# Side-chain substitutions in a minibinder against a subtilisin inhibitor domain

How does a small helical protein grip a surface made mostly of loops? This site, on a subtilisin inhibitor domain-containing protein from Micromonosporaceae, mixes exposed hydrophobic side chains with charged groups and open backbone. A binder has to cover nonpolar surface while compensating any polar group it takes out of water.

Target sequence: MIRTSAAALATLAALLPAVDPAAAARPRRTELTVSYEAEAGYAAAVTLRCHPAGGAHPRKVKACRLLARVGGDPARLRPVPRMCTLEYAPITARITGRWHGRPLDWSRTFGNRCDMDRTTGVLTAF

Starting minibinder, 63 residues: QPTPLERAEKQIEYYEQFYEKFLKENGGKLSPEDEKKFREMFKHLREAYEKAKKEEEEKKKKQ

Predicted structure:
Amino acid sequence: MIRTSAAALATLAALLPAVDPAAAARPRRTELTVSYEAEAGYAAAVTLRCHPAGGAHPRKVKACRLLARVGGDPARLRPVPRMCTLEYAPITARITGRWHGRPLDWSRTFGNRCDMDRTTGVLTAF
Amino acid sequence: QPTPLERAEKQIEYYEQFYEKFLKENGGKLSPEDEKKFREMFKHLREAYEKAKKEEEEKKKKQ
């Protein structure tokens, strides 16, 4: 059986995960929509591309750099330990799309704009 | 639309949640200055709640 087929050997080689040269040649895409929506009704959204930095984000280079620092995982963002006003004015941030070819779908509701900004930093600075 | 009382209740709920979160972020301790700021904010929120509660009760008496 082991000696019987070049197709079986090719199948074992194809089982090794690096046998799709077209997939290996594709650039890893980073293309995201970054948005926020306040319960009060205001909202904004921008496109963000990375490597190279692009899209409509006004701070795209710094935004890409921040995402890279957390490995493309917005749940790892840590707030600057700065006191905010305590106005309850809920706002939801969202980041959706692809980070280096992998799906990214993250959202979080914050108690106000200040609390969002101290956590997401330059990512929501638009 | 939330009533004034409902808004005041949500405001106090958010204060409590933020205080706990901020305390955790600062390693379980705040400066005396920050503790004073939180106490002053809570005093104002309690006063706003009591005002809104009285106004709600007066509206019910007039119905």

All structures and binding effects here are model predictions, so experiments might show something different. Every substitution is in the binder, and each variant is built on and compared with the template, meaning the best design so far.

## 1. Y14L and E25I

Combining Y14L and E25I in helix 1 sharply decreases predicted affinity. In the template, binder Tyr14 lies against target Leu86, Glu87, Tyr88 and Gly111, while binder Glu25 forms a salt bridge with target Arg118. The variant cannot be placed reliably, and the missing ring, the missing charge or both could be responsible.

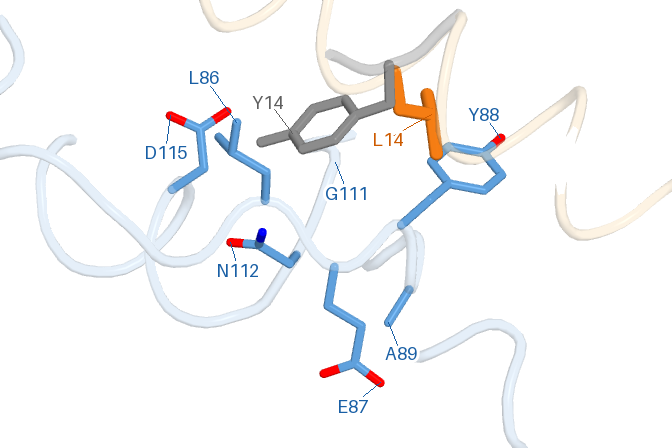
Y14L overlaid on the template's pose, with the old side chain in gray, the new one in orange and target residues, including Leu86, Tyr88 and Gly111, in blue. Here and below, any dashes link polar atoms that lie close in one sampled model; only those that persist from model to model count as bonds in the text.

## 2. Q11A and K21D

Q11A with K21D, both in helix 1, is predicted to be beneficial. Ala11 gives up glutamine's hydrogen bonds to the backbone of target Leu86 and Tyr88 but still touches Tyr88, and binder Arg7 gains a salt bridge to target Glu39.

Binder Lys21 pairs with target Asp115 but also sits near target Arg108 and Arg118, whereas Asp21 has no steady partner. Relief of charge repulsion may help, as may the smaller residue at 11. Both substitutions enter the template.

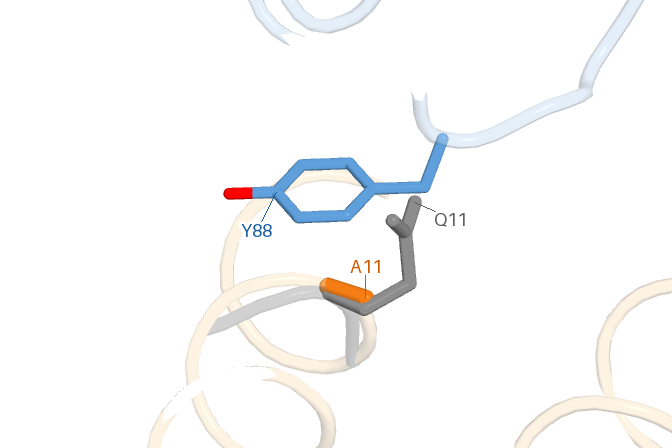
Q11A beside target Tyr88, with the old binder overlaid on the new pose.

## 3. K10F and A11Y

With K10F and A11Y in helix 1, the binder is much less likely to bind, by the model. Template Lys10 only grazes target Tyr88, while Ala11 sits directly against it. Two added rings could crowd that tyrosine, although there is no dependable bound structure to confirm it.

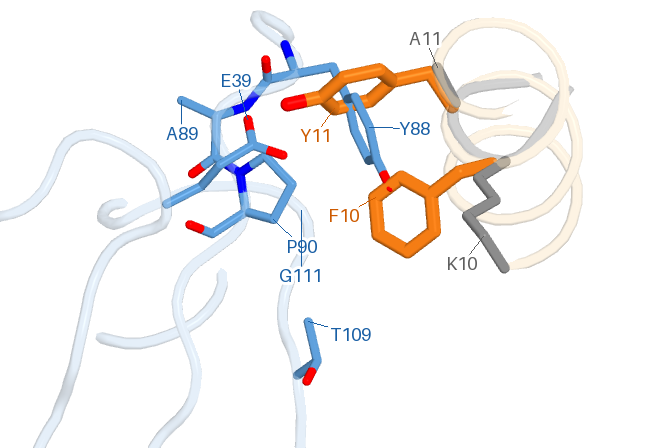
K10F and A11Y overlaid on the template's pose near target Glu39, Tyr88 and Pro90.

## 4. Y14F

Y14F is predicted to be strongly deleterious. In this template, binder Tyr14 rests on target Tyr88, Phe110 and Gly111 and hydrogen-bonds to Asp115 and the Gly111 backbone. Phenylalanine lacks only the hydroxyl, yet no convincing complex emerges. That suggests a polar tip suits this partly polar patch, without proving any particular hydrogen bond essential.

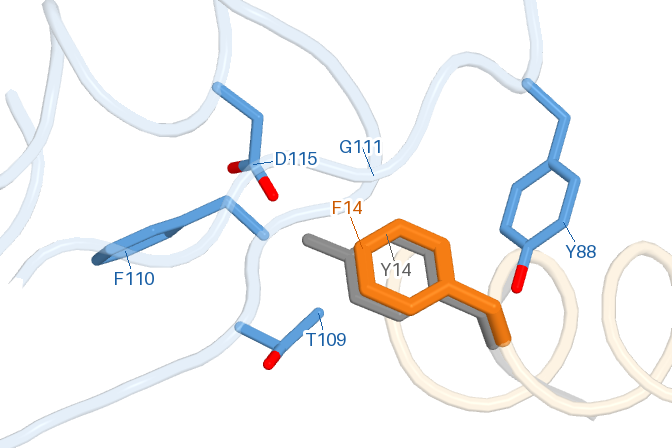
Y14F among target Tyr88, Phe110, Gly111 and Asp115.

## 5. K10N and F18R

The helix 1 pair K10N and F18R greatly decreases predicted affinity. Position 10 stays marginal to the interface. Binder Phe18 packs against target Leu86, Asp115 and Arg118, and arginine trades that packing for a salt bridge to Asp115, close to the positive target Arg108 and Arg118. Lost nonpolar contact and added repulsion probably outweigh the new ion pair.

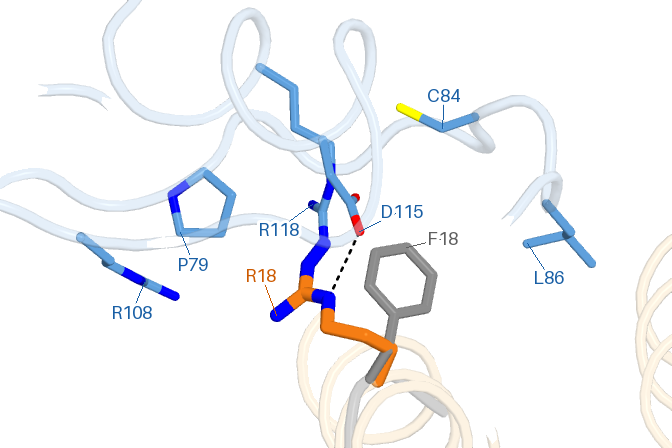
F18R near target Leu86, Arg108, Asp115 and Arg118.

## 6. F22L

F22L, late in helix 1, makes the design far less likely to bind, by the model. Binder Phe22 lies along the target loop at Pro81, Arg82 and Met83, and the leucine variant has no well-defined binding mode. Hydrophobicity alone seems insufficient, perhaps because a flat ring covers this loop better than a shorter, branched chain.

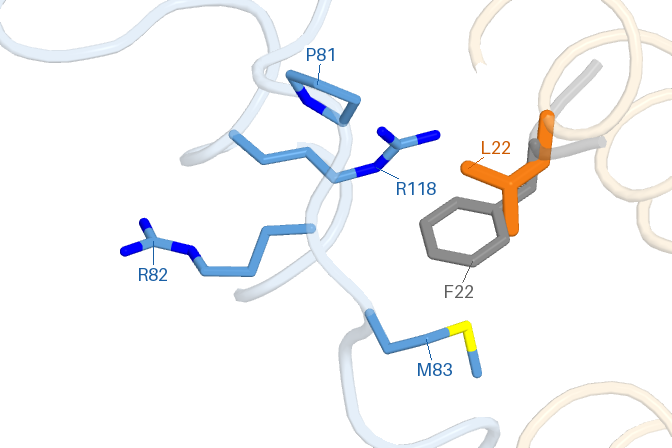
F22L beside target Pro81, Arg82 and Met83.

## 7. E25D and N26R

E25D and N26R, at the end of helix 1, are together predicted to be highly deleterious. Binder Glu25 touches target Pro79 and pairs with Arg118, while binder Asn26 just brushes target Pro81. Aspartate keeps the charge but may not reach as far, and arginine adds positive charge near a basic patch. Both explanations are tentative because the variant's placement is uncertain.

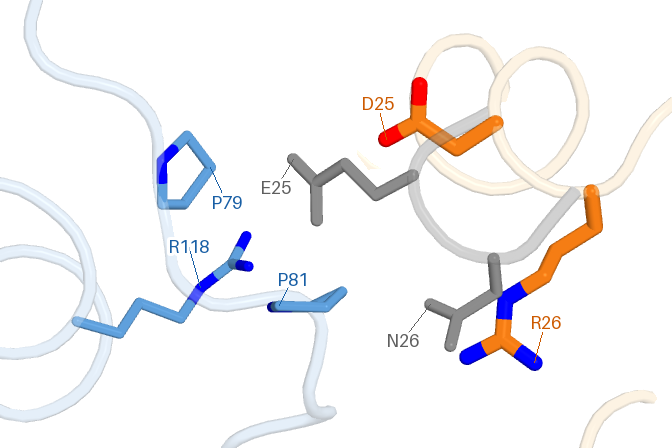
E25D and N26R near target Pro79, Pro81 and Arg118.

## 8. F22M and F38R

When F22M in helix 1 joins F38R in helix 2, predicted affinity decreases steeply. Both template rings contact target Met83, with binder Phe22 also covering target Pro81 and Arg82, and binder Phe38 reaching target Leu86. The variant gives no trustworthy complex. A flexible chain and a charge plausibly disrupt this hydrophobic cover, but their effects cannot be separated.

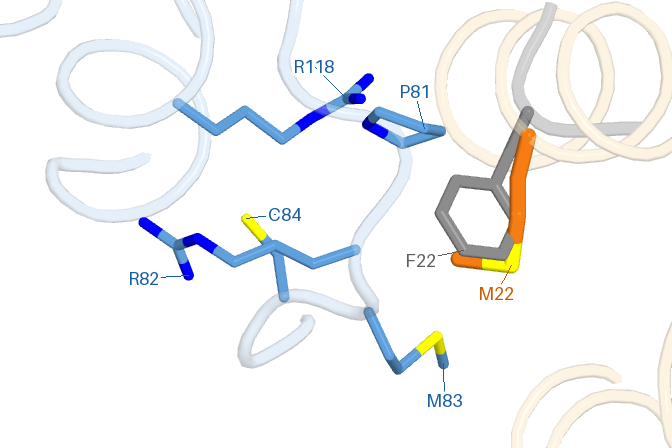
F22M overlaid on the template's pose beside target Pro81, Arg82 and Met83.

## 9. F22Y

F22Y is predicted to be deleterious. Binder Tyr22 keeps the contacts with target Arg82 and Met83 and adds a hydrogen bond to the Met83 backbone, but loses Pro81. The new bond apparently fails to repay the cost of accommodating a hydroxyl here.

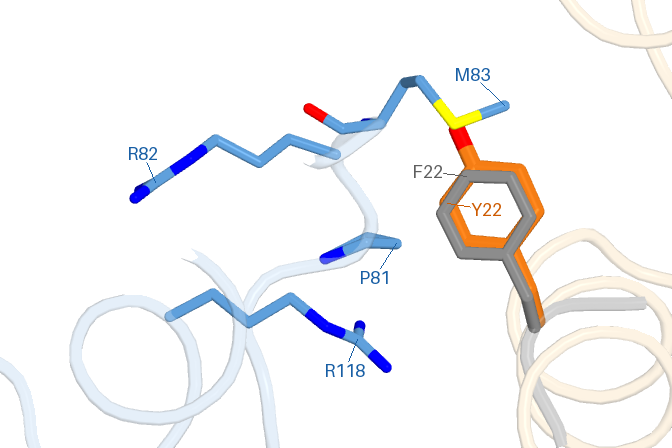
F22Y beside target Pro81, Arg82 and Met83.

## 10. Y15G

With Y15G in the middle of helix 1, predicted affinity increases. Binder Tyr15 contacts target Leu86, Glu87 and Tyr88 and hydrogen-bonds to Asn112 and the Glu87 backbone, whereas glycine scarcely reaches Leu86. Elsewhere, binder Lys10, Tyr14 and Phe18 gain contacts with target Tyr88, Thr109 and Cys84, respectively, although Tyr14 loses its hydrogen bonds.

Glycine usually destabilizes a helix, so removing bulk may compensate by letting its neighbors settle against the target. Gly15 is carried forward.

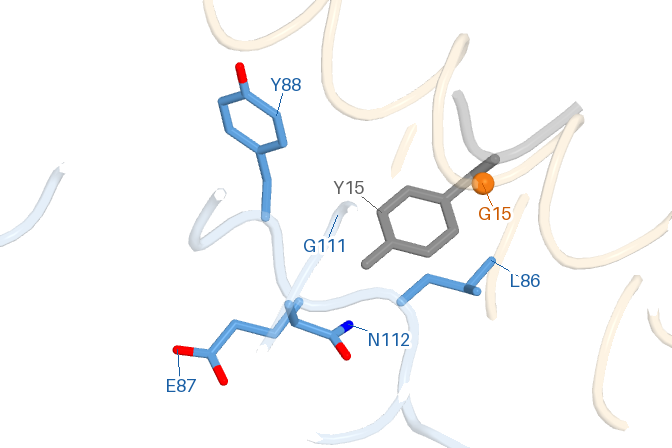
Y15G near target Leu86, Glu87, Tyr88 and Asn112.

## 11. A11Q and L45M

A11Q in helix 1 plus L45M in helix 2 leaves the binder less likely to bind, by the model. Gln11 recovers its hydrogen bonds to the backbone of target Leu86 and Tyr88, and Met45 touches Leu86 as leucine does. However, binder Arg7, Tyr14 and Met41 lose contact with target Tyr88, Thr109 and Thr85, respectively. Alongside variant 2, this suggests that a small residue suits position 11, though neither variant isolates it.

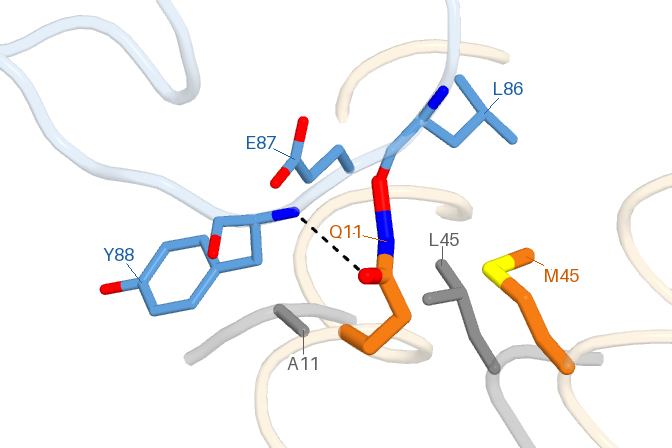
A11Q and L45M around target Leu86, Glu87 and Tyr88.

## 12. Q1K and D34N

Q1K with D34N is predicted to be neutral. Binder residue 1, in the terminal loop, makes no lasting target contact in either form. In helix 2, Asn34 touches target Met83 just as the similarly sized aspartate does, so the negative charge seems dispensable. The template stays unchanged.

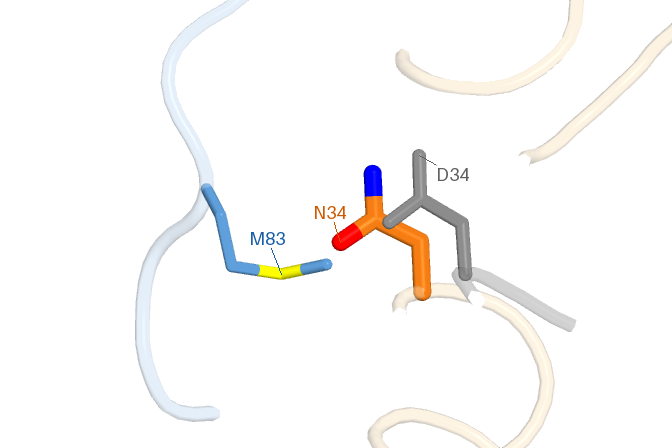
D34N beside target Met83.

## 13. R7W

R7W, early in helix 1, decreases predicted affinity. Tryptophan keeps the contact with target Tyr88 and adds Pro90, but cannot form arginine's salt bridge to target Glu39. Binder Tyr14 also loses target Thr109. The charge pair appears more valuable here than extra nonpolar surface.

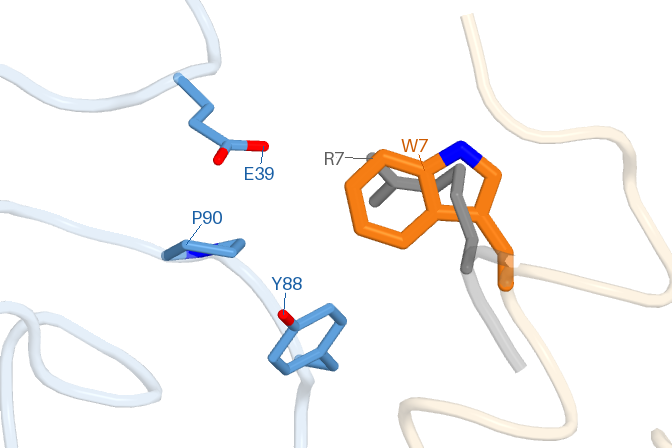
R7W near target Glu39, Tyr88 and Pro90.

## 14. G15I

G15I is predicted to be deleterious. Isoleucine packs against target Leu86, which glycine hardly reaches, and binder Tyr14 regains its hydrogen bond to target Asp115. In exchange, binder Arg7, Tyr14 and Phe18 lose their packing with target Tyr88, Thr109 and Cys84, respectively. As with tyrosine, bulk at 15 seems to make local contact at its neighbors' expense.

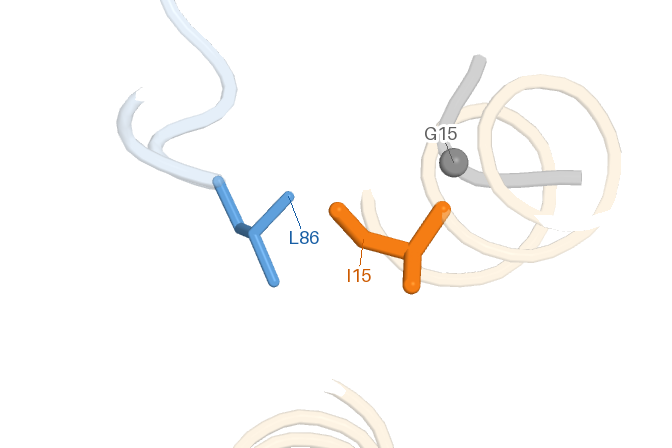
G15I beside target Leu86.

## 15. E25S and D34R

A binder carrying E25S and D34R is much less likely to bind, by the model. Ser25 touches target Pro81 in place of Pro79 and loses the salt bridge to Arg118. On helix 2, Arg34 retains little of aspartate's contact with target Met83. The lost ion pair is a plausible cause, though either substitution could contribute.

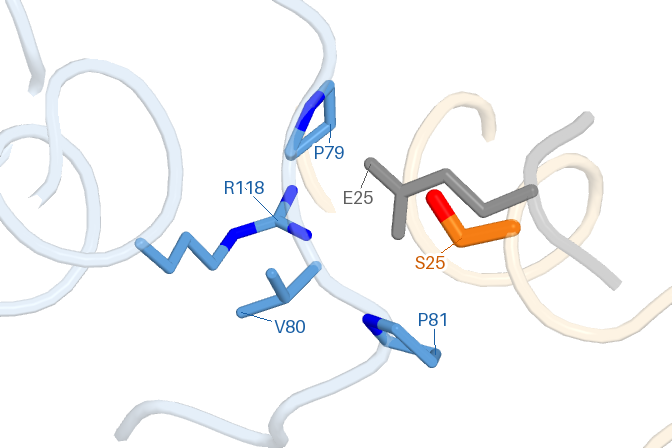
E25S near target Pro79, Pro81 and Arg118.

## 16. F22Y and L45W

Pairing F22Y with L45W brings a large decrease in predicted affinity. Binder Tyr22 still covers target Pro81 through Met83, and binder Trp45 still meets target Leu86, but binder Phe42 and Tyr14 lose target Leu86 and Thr109, respectively. F22Y alone is unfavorable on an earlier template, and tryptophan may add to the penalty by displacing Phe42.

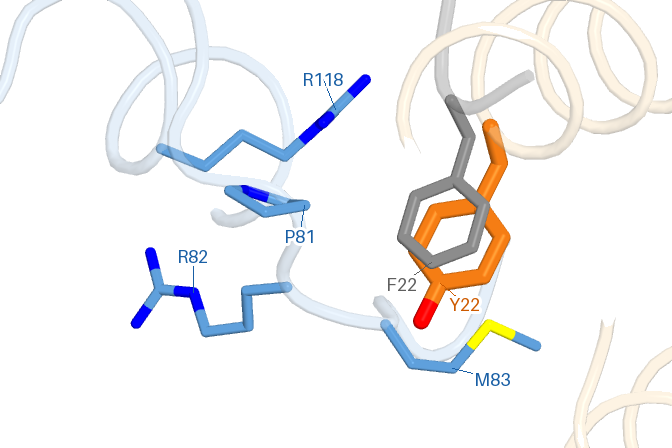
F22Y near target Pro81, Arg82, Met83 and Arg118.

## 17. F38V and M41G

F38V and M41G, both in helix 2, make the design more likely to bind, by the model. Val38 preserves the contact with target Met83, while Gly41 gives up nearly all of methionine's packing on target Thr85 and Leu86. Binder Lys10 and Phe18 also lose target Tyr88 and Asp115, respectively. These contact losses do not explain the improvement. Both substitutions join the template.

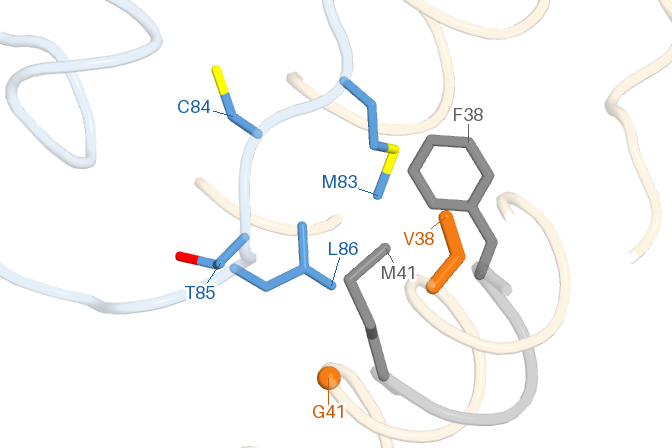
F38V and M41G beside target Met83, Thr85 and Leu86.

## 18. F18A and D21S

F18A with D21S in helix 1 is predicted to be severely deleterious. Binder Phe18 spans target Met83, Cys84, Leu86 and Arg118, whereas binder Asp21 only skims Arg118. No reliable bound arrangement remains. Removal of the central ring is the likelier cause, consistent with variant 5.

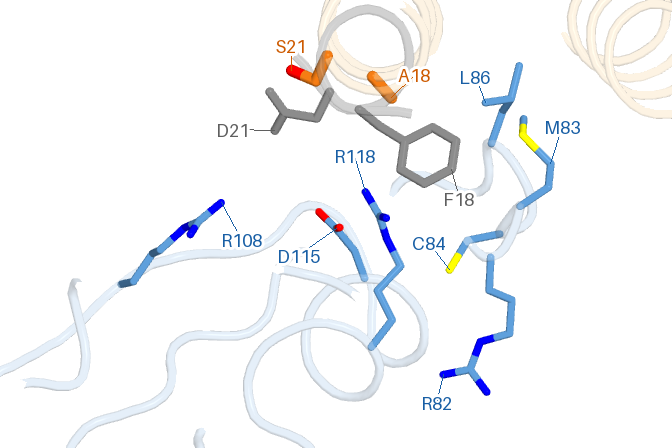
F18A and D21S near target Met83, Cys84, Leu86 and Arg118.

## 19. E25M and F42T

With E25M in helix 1 and F42T in helix 2, predicted affinity decreases greatly. Met25 exchanges the salt bridge to target Arg118 for packing along Pro79, Val80 and Pro81. Thr42 keeps little of phenylalanine's contact with target Leu86, and binder Val38 loses target Met83. The new nonpolar contacts apparently cannot cover these combined losses.

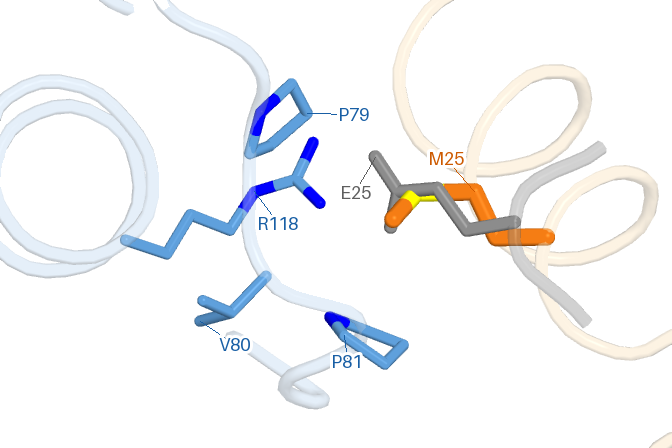
E25M near target Pro79, Val80, Pro81 and Arg118.

## The best design and what this target wants

Variant 17 is the best overall. It carries Q11A, Y15G, K21D, F38V and M41G, has a confidently modelled interface, and is far more likely to bind than the start, by the model.

Final sequence: QPTPLERAEKAIEYGEQFYEDFLKENGGKLSPEDEKKVREGFKHLREAYEKAKKEEEEKKKKQ

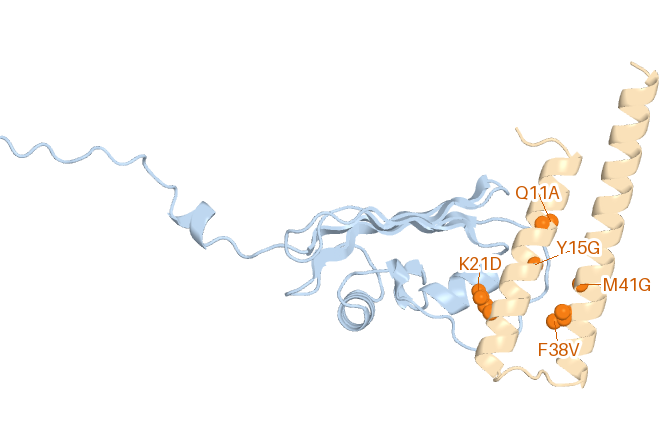
The whole final complex, with the target in pale blue, the binder in pale orange and side chains that differ from the start as orange spheres.

The predictions favor an aromatic stripe along binder helix 1: Tyr14 against target Tyr88 and Thr109 through Gly111, Phe18 between target Leu86 and Arg118, and Phe22 on the target's Pro81 to Met83 loop. Salt bridges flank this stripe, from binder Arg7 to target Glu39 and from binder Glu25 to target Arg118. Single substitutions support the choices at 7, 14 and 22, while the evidence at 18 and 25 comes from paired changes.

Between these anchors, the model prefers glycine at 15 and probably a small residue at 11. On helix 2, binder Val38 covers target Met83 alongside binder Asp34 and Lys37, while binder Phe42 and Leu45 supply hydrophobic contact with target Leu86. Large side chains at 38 and 41 appear unnecessary.

The predictions argue against trimming the helix 1 rings, removing the hydroxyl at 14 or adding one at 22, breaking either salt bridge, and probably placing positive charge near target Arg108 and Arg118. They also disfavor bulk at 11 and 15, even where it adds hydrogen bonds or local packing.